Side-chain swaps in a minibinder for an AraC effector-binding domain

The target is an AraC effector-binding domain-containing protein from Erysipelotrichales.

Target sequence: MREHSFAQGEEYVENTYAIDTATVAGQLIASIRFTGRYRDLDTHIPLLYKAVKGNASGKHFNLYHDEECKEAADIELCIPVKKEIHHPSLTCRYLEKLHALHTTHHGGYDTLWIAYKALFAYANDQGIRILTPSREDYVKGPGMLFRGNPDAYVTEIYLPFAREEHRR

Starting binder: MADFGFDEDDIEDLEFMIKLLRRQIQRLERDDDLNPKYKKRLLARLKANLGQARAILRFFENNDDDDDRRRRRRR

Predicted complex (target, then binder):
């Protein structure tokens, strides 16, 4: 039996996804934030990796500051760092603790949308409003730090949220 | 060779994933049965995932001389 997914998924798997709430500890990061097309990432990703080099203390992750697809998307490329960096092309900042809906995706990016579908369905069922930025952590993926086929990719997805109401 | 991330198998796998991503975007754009709010958000994520995958592929292609052996893959 393949893993099942239902509208509620906290202790079970919706189409192979266990959905929970998670806290990501605050961390010092180096980042490049730009407004542009998604294809423009090819200029910024190499710059970020070259600038941080051995100072990286974790895997790169992205913050997507828009809820929906835009021609001029607001994207922040982030890497945790061991110590503060002063580089003209980077921002070095403390990223605060995040409380988010979370799931883990195993597989290539071609199926990542299924994880998002599960998260959005769960949020809708629970009366949770998804906020920005959404966060993707590329624990194992086709990046500068990982090799392997797409079946071995691991992506953590974090969606900050608010409960919809007062007066419930 | 691998200190910049990708070898020949990674490039081939990445290109195949990009192809599948494009196909999924097209399918989703034509899906009129999906909740419109979810559809817009899923498209945003798929297009971002495609953009990142292409950026990583391009980063490898800009890595000097290793580019030429990747260029002769099954395209």
């Amino acid at each position: 039996m393949r893993e099942h997914s239902f509208a509620q998924g906290e202790e079970y798997v919706e189409n192979t996804y266990a959905i929970d709430t998670a806290t990501v500890a605050g961390q010092l990061i180096a980042s490049i934030r730009f407004t542009g097309r998604y294809r423009d990432l090819d200029t910024h990703i190499p710059l970020l990796y070259k600038a941080v080099k051995g100072n990286a203390s974790g895997k790169h992750f992205n913050l997507y500051h828009d809820e929906e697809c835009k021609e001029a998307a607001d994207i922040e490329l982030c890497i945790p760092v061991k110590k503060e960096i002063h580089h003209p092309s980077l921002t070095c900042r403390y990223l605060e603790k995040l409380h988010a809906l979370h799931t883990t995706h195993h597989g290539g990016y071609d199926t990542l949308w299924i994880a998002y579908k599960a998260l959005f369905a769960y949020a809708n069922d629970q009366g949770i409003r998804i906020l920005t930025p959404s966060r993707e952590d590329y624990v194992k993926g086709p990046g500068m730090l990982f090799r392997g086929n797409p079946d071995a990719y691991v992506t953590e997805i974090y969606l900050p949220f608010a409960r919809e109401e007062h007066r419930r | 060779m691998a200190d910049f991330g990708f070898d020949e198998d990674d490039i081939e796998d990445l290109e195949f994933m990009i192809k599948l991503l494009r196909r999924q975007i097209q399918r989703l754009e034509r899906d009129d049965d999906l909740n419109p709010k979810y559809k817009k958000r899923l498209l945003a994520r798929l297009k971002a995932n495609l953009g990142q995958a292409r950026a990583i592929l391009r980063f490898f292609e800009n890595n000097d001389d290793d580019d030429d052996r990747r260029r002769r893959r099954r395209r």

Every structure and binding outcome here is a computational prediction, not a measurement.

Should D13Q+Q52H go into affinity maturation? The binder's first-helix D13 touches target P150, and its second-helix Q52 hydrogen-bonds to target N62 and Y138. Yes; the pair is predicted to boost binding and becomes the parent sequence. Q13 adds a hydrogen bond to target N149's backbone. H52 keeps the N62 bond and meets target I45, Y109 and Y138, whose surfaces probably suit its polar ring. Either swap could be responsible.

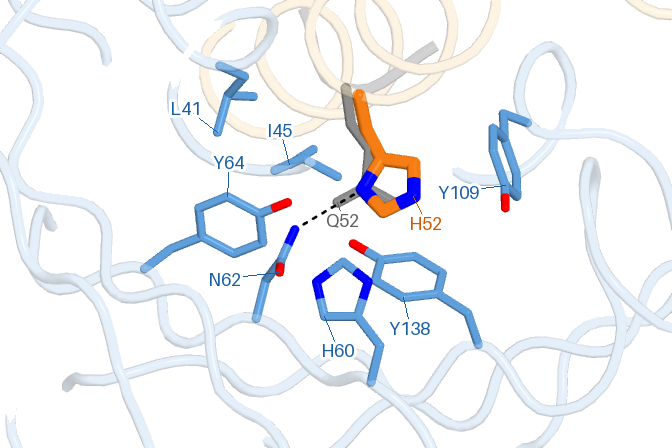
Q52H near target N62, Y109 and Y138, with the old side chain gray, the new orange and target residues blue. Only one of the repeated predictions is pictured each time, with dashes for its possible hydrogen bonds; the text goes by what most predictions agree on, which may be fewer bonds.

How does D9Q+L42N compare with the parent sequence in predicted affinity? D9 has no lasting contact, while second-helix L42 rests against target Y116, K117 and F120. It falls short and is dropped. The binder shifts position, with Q9 still free and N42 touching only target W113. A polar amide probably suits this largely aromatic patch poorly.

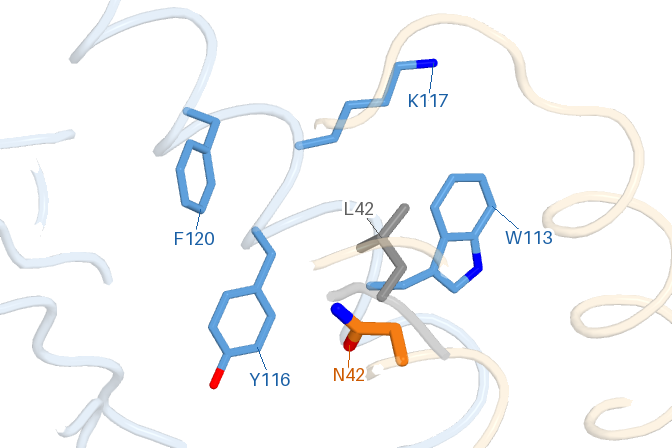
L42N near target W113, Y116, K117 and F120.

How does Q13P+L21Y alter predicted recognition? In the first helix, Q13 contacts target N149 and P150, and L21 contacts target Y109 and D110. Recognition worsens sharply, so the parent stays. No reliable binding arrangement emerges. Proline may disrupt the helix, or tyrosine may crowd the leucine's space.

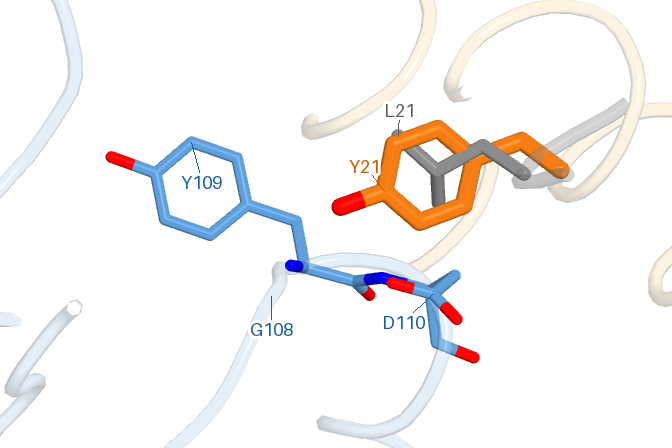
L21Y overlaid on the earlier pose, near target G108, Y109 and D110.

Should A2V+L34Y advance? Both sit in loops, where A2 has no lasting contact and L34 grazes target K117. Yes; predicted binding improves greatly, making this the parent sequence. V2 stays free, while Y34 lies against K117, plausibly because a broad ring fits along lysine's hydrocarbon stem. Elsewhere, binder D7 and D10 gain salt bridges with target R147, so the benefit may be distributed.

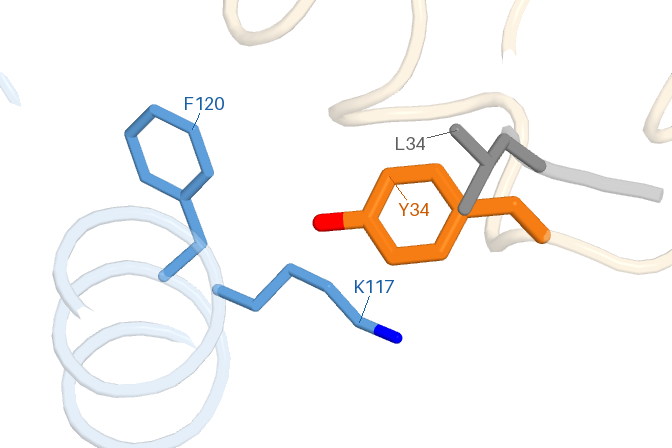
L34Y near target K117 and F120.

Where does A44P+F59N stand against the parent in modelled affinity? In the second helix, A44 touches target E68 and C69, and F59 touches target P46 and M144. It falls far short and is discarded. The model cannot place the binder reliably. Proline probably distorts the helix, and asparagine gives up a hydrophobic surface.

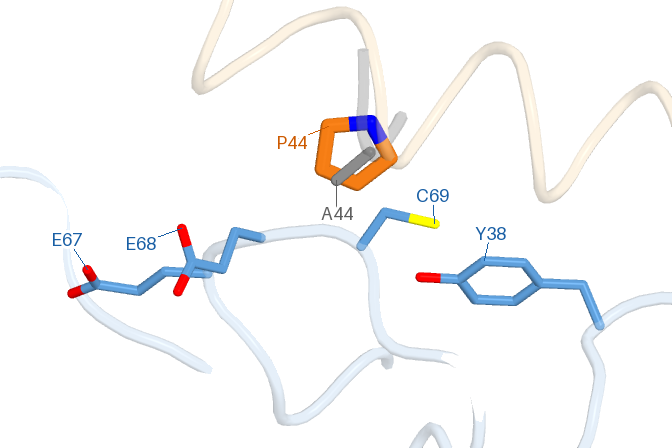
A44P overlaid on the earlier pose, near target E68 and C69.

What does D3S+R58K+F59V do to predicted recognition? D3 has no lasting contact, while second-helix R58 meets target D42 and F59 meets target P46 and M144. Recognition improves, and this becomes the parent sequence. S3 remains free, K58 keeps D42, and V59 keeps only P46. Binder R45 gains a hydrogen bond to target D66's backbone, but D7 loses its salt bridge. These contacts do not clearly explain the gain.

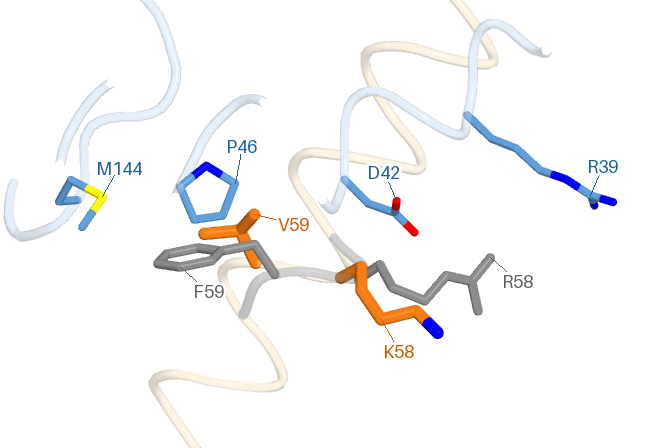
F59V and R58K near target D42, P46 and M144.

Should R41T+L42F go forward? Second-helix R41 forms a salt bridge with target E67, hydrogen-bonds to I130's backbone and touches F120. Neighbouring L42 contacts target W113, Y116, K117 and F120. No; the pair is predicted to undermine binding. F42 keeps all those partners. T41 bonds to E67's backbone but loses the salt bridge and I130, suggesting that arginine's charge and reach matter.

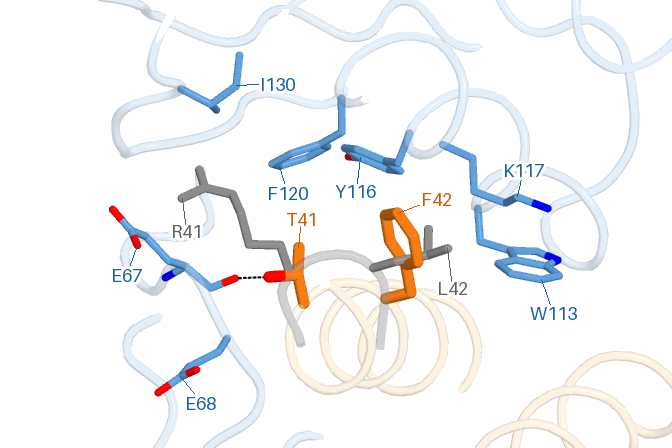
L42F and R41T near target E67, W113, F120 and I130.

How does M17R+V59L+F60L compare in expected affinity? First-helix M17 nestles among target G108, Y109, D110, P150 and Y153, while second-helix V59 and F60 touch target P46 and G143 respectively. It falls well below the parent, which stays. R17 forms salt bridges with target D110 and D151 but leaves G108, Y109 and Y153. L59 adds target I45, and L60 only skims R147. Charge pairing may not repay the lost packing.

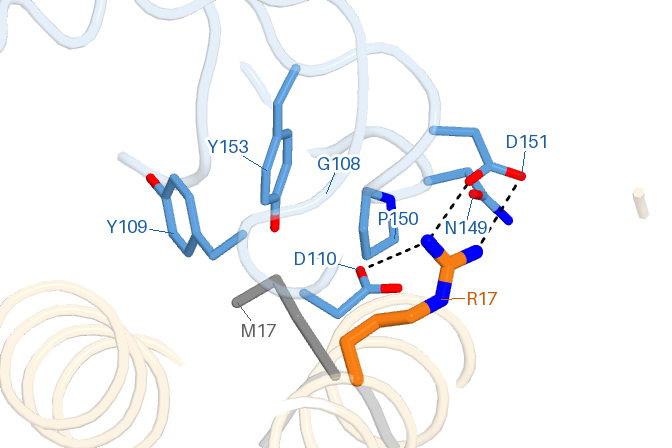
M17R near target Y109, D110, D151 and Y153.

How does L42G+A48V change modelled recognition? L42 covers the target's W113 and F120 patch, and A48, on the same helix, meets the target's Y38 and Y64. Recognition deteriorates badly, and the step is rejected. No dependable complex is found. Glycine removes packing and can loosen a helix, while valine may be too bulky beside the tyrosines.

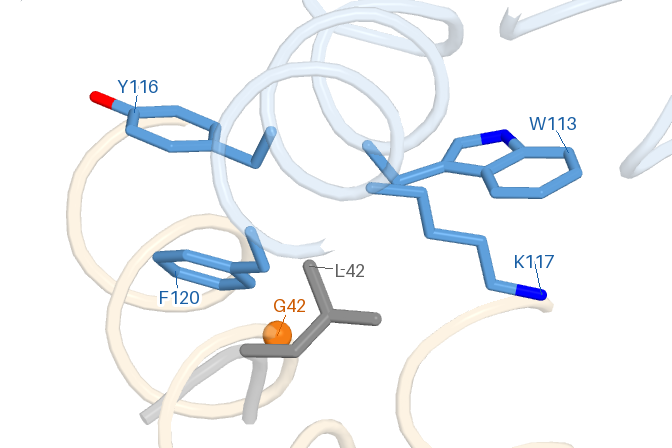
L42G overlaid on the earlier pose, near target W113, Y116 and F120.

Is L14D+L20Y+R54L worth taking into maturation? First-helix L14 grazes target Y153 and L20 touches target D110, while second-helix R54 sits near the like-charged target R39. No; predicted binding suffers heavily. D14 pairs with target R147 and L54 rests against R39, but Y20 only brushes target D110, W113 and I114. Binder M17 loses target G108 and Y109, so poorer seating of the first helix may outweigh better charge matching.

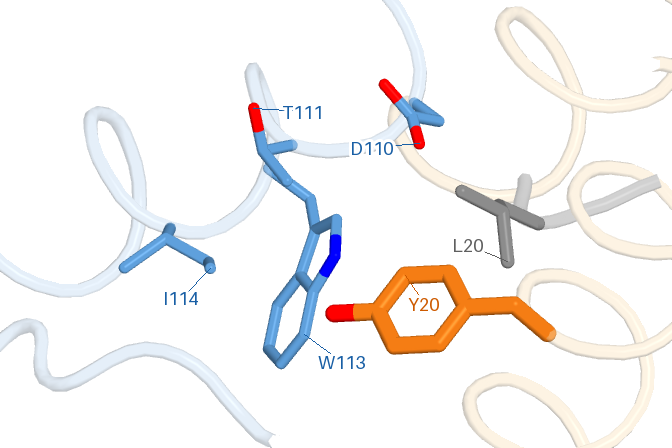
L20Y near target D110, W113 and I114.

How does F6Y+L14N+K40N measure up in predicted affinity? First-helix F6 and L14 lightly touch target R147 and Y153 respectively, and second-helix K40 contacts target E68. It trails the parent and is dropped. Y6 leans on R147, N14 hydrogen-bonds to Y153, and N40 keeps E68 while adding a backbone bond with target C69. Binder R41 loses target I130, however, which may offset these additions.

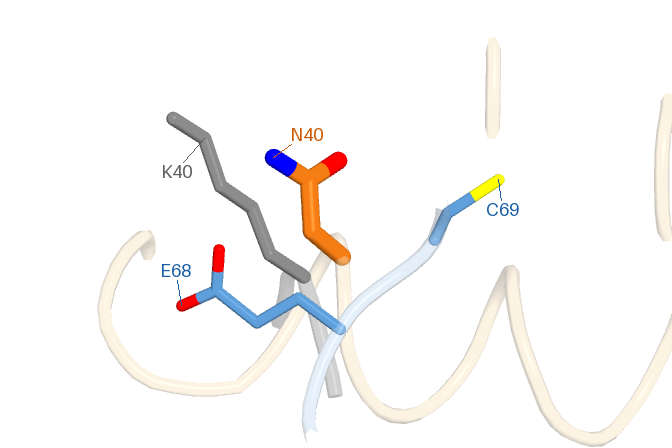
K40N near target E68 and C69.

How does A44I+N49V+F60Y affect computed recognition? Along the second helix, A44 touches target E68 and C69, N49 hydrogen-bonds to target E136 beside Y109 and L112, and F60 touches target G143. Recognition worsens greatly, so the parent stays. Y60 bonds to G143's backbone, but I44 merely grazes the target's Y38, and V49 keeps its packing without the E136 bond. Crowding at 44 and a missing polar partner for E136 are plausible causes.

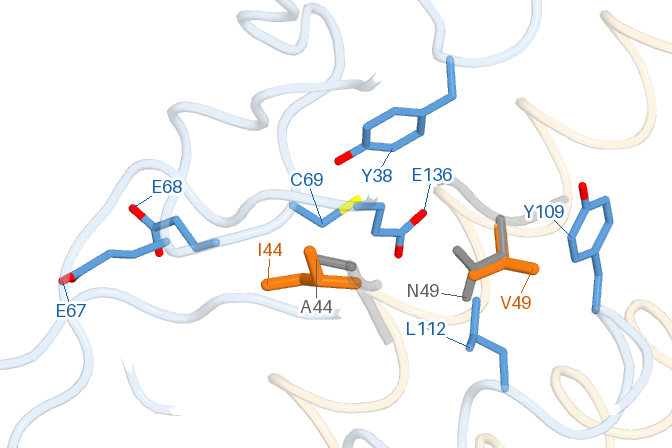
N49V and A44I near target E68, C69 and E136.

Should Y34F+L46I advance? Loop residue Y34 lies against target K117, and second-helix L46 against target W113. No; the pair is predicted to weaken binding severely. Both replacements keep their partners, so direct contacts explain little. Binder R45 loses target S134, hinting that the missing hydroxyl or isoleucine's different branching shifts the fit.

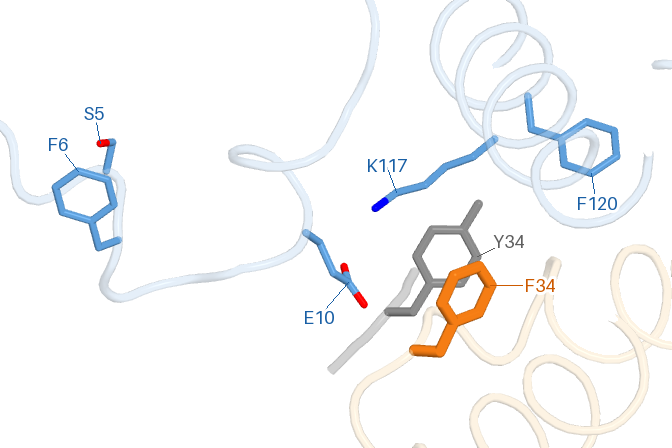
Y34F near target K117 and F120.

How does K37P+Y38L compare in modelled affinity? In the binder's loop, K37 skims target N124, while Y38 contacts target F120 and N124 and bonds to the latter's backbone. It closely matches the parent, which is retained. P37 has no lasting contact, and L38 keeps only F120. The N124 bond therefore looks dispensable here, though new contacts elsewhere may compensate.

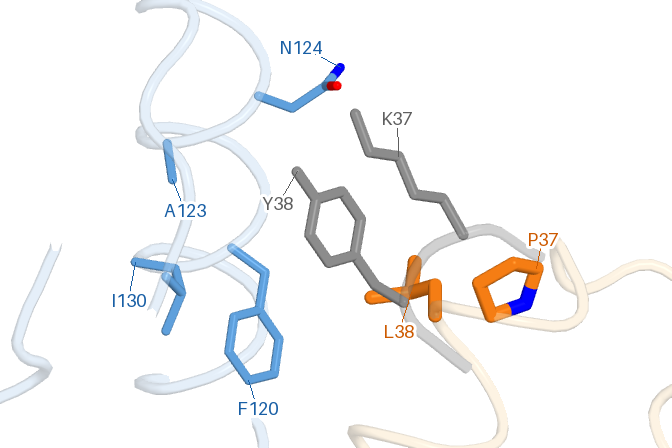
Y38L and K37P near target F120 and N124.

How does L21R+R45I+L46V alter expected recognition? L21 touches target Y109 and D110, and L46 touches target W113. Second-helix R45 lies against target Y64 and Y116 and hydrogen-bonds to S134 and D66's backbone. Recognition falls steeply, and the step is discarded. The binder's placement becomes unreliable. Isoleucine cannot reproduce arginine's side-chain bonds, though losing either leucine could also matter.

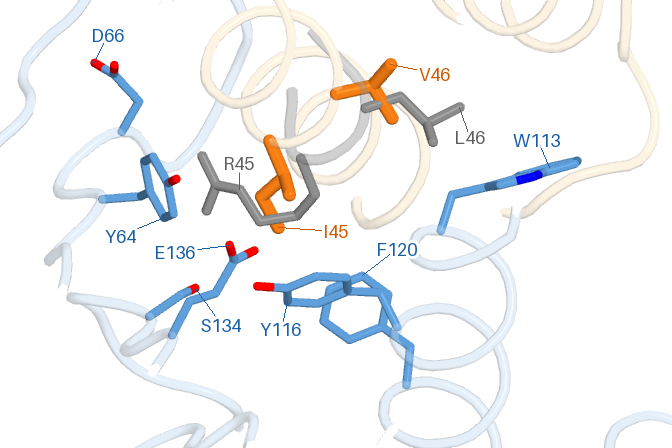
R45I and L46V overlaid on the earlier pose, near target Y64, W113 and S134.

Should M17V+D33Y go into maturation? M17 contacts target G108, Y109, D110, P150 and Y153, while loop residue D33 has no lasting partner. No; predicted binding drops sharply. Y33 stays free, and V17 loses G108 and Y153. As arginine also lost these contacts, the site probably prefers methionine's combination of length and nonpolarity, although neither swap was tested alone.

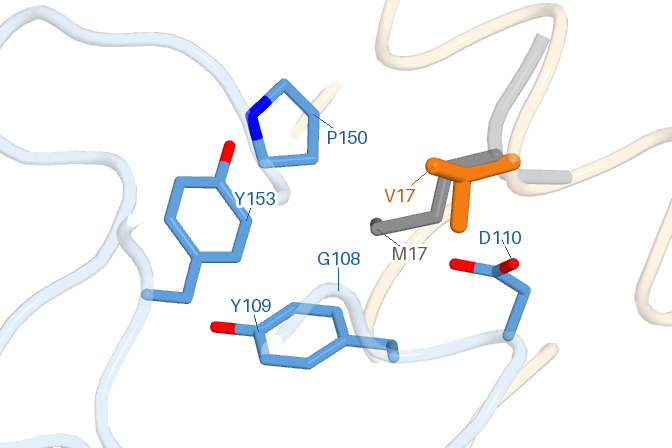
M17V near target G108, Y109 and Y153.

The best design comes from the sixth step and carries A2V+D3S+D13Q+L34Y+Q52H+R58K+F59V. It has a confidently modelled interface and is predicted to bind far better than the starting design.

Final binder: MVSFGFDEDDIEQLEFMIKLLRRQIQRLERDDDYNPKYKKRLLARLKANLGHARAILKVFENNDDDDDRRRRRRR

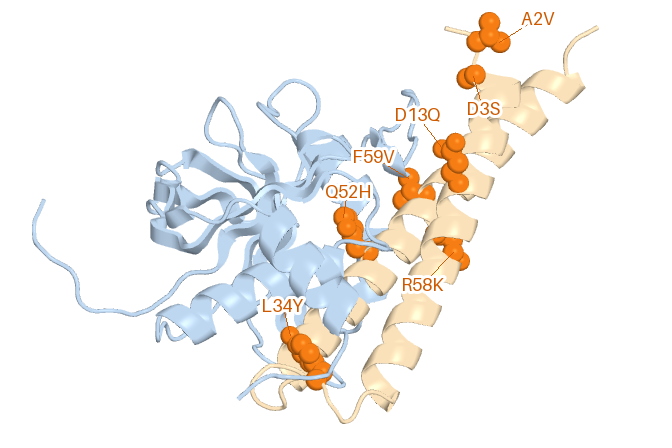
The final complex, with the target pale blue, the binder pale orange and changed side chains as orange spheres.

Since every step combines swaps, preferences at single positions are inferences. The predictions favor a nonpolar core on the binder: methionine at 17 and leucine at 21 around target Y109, and leucines at 42 and 46 against target W113. Alanines at 44 and 48 appear to suit close approaches to target C69 and Y64.

They also favor well-placed polar groups, with binder R41 reaching target E67, R45 reaching S134, N49 reaching E136 and H52 reaching Y138. Around the edges, the favored binder residues are glutamine at 13, tyrosine at 34, lysine at 58 and valine at 59, while 37 and 38 seem more forgiving. The predictions argue against proline or glycine within the helices, bulk at the alanine sites, and trading core packing for extra salt bridges.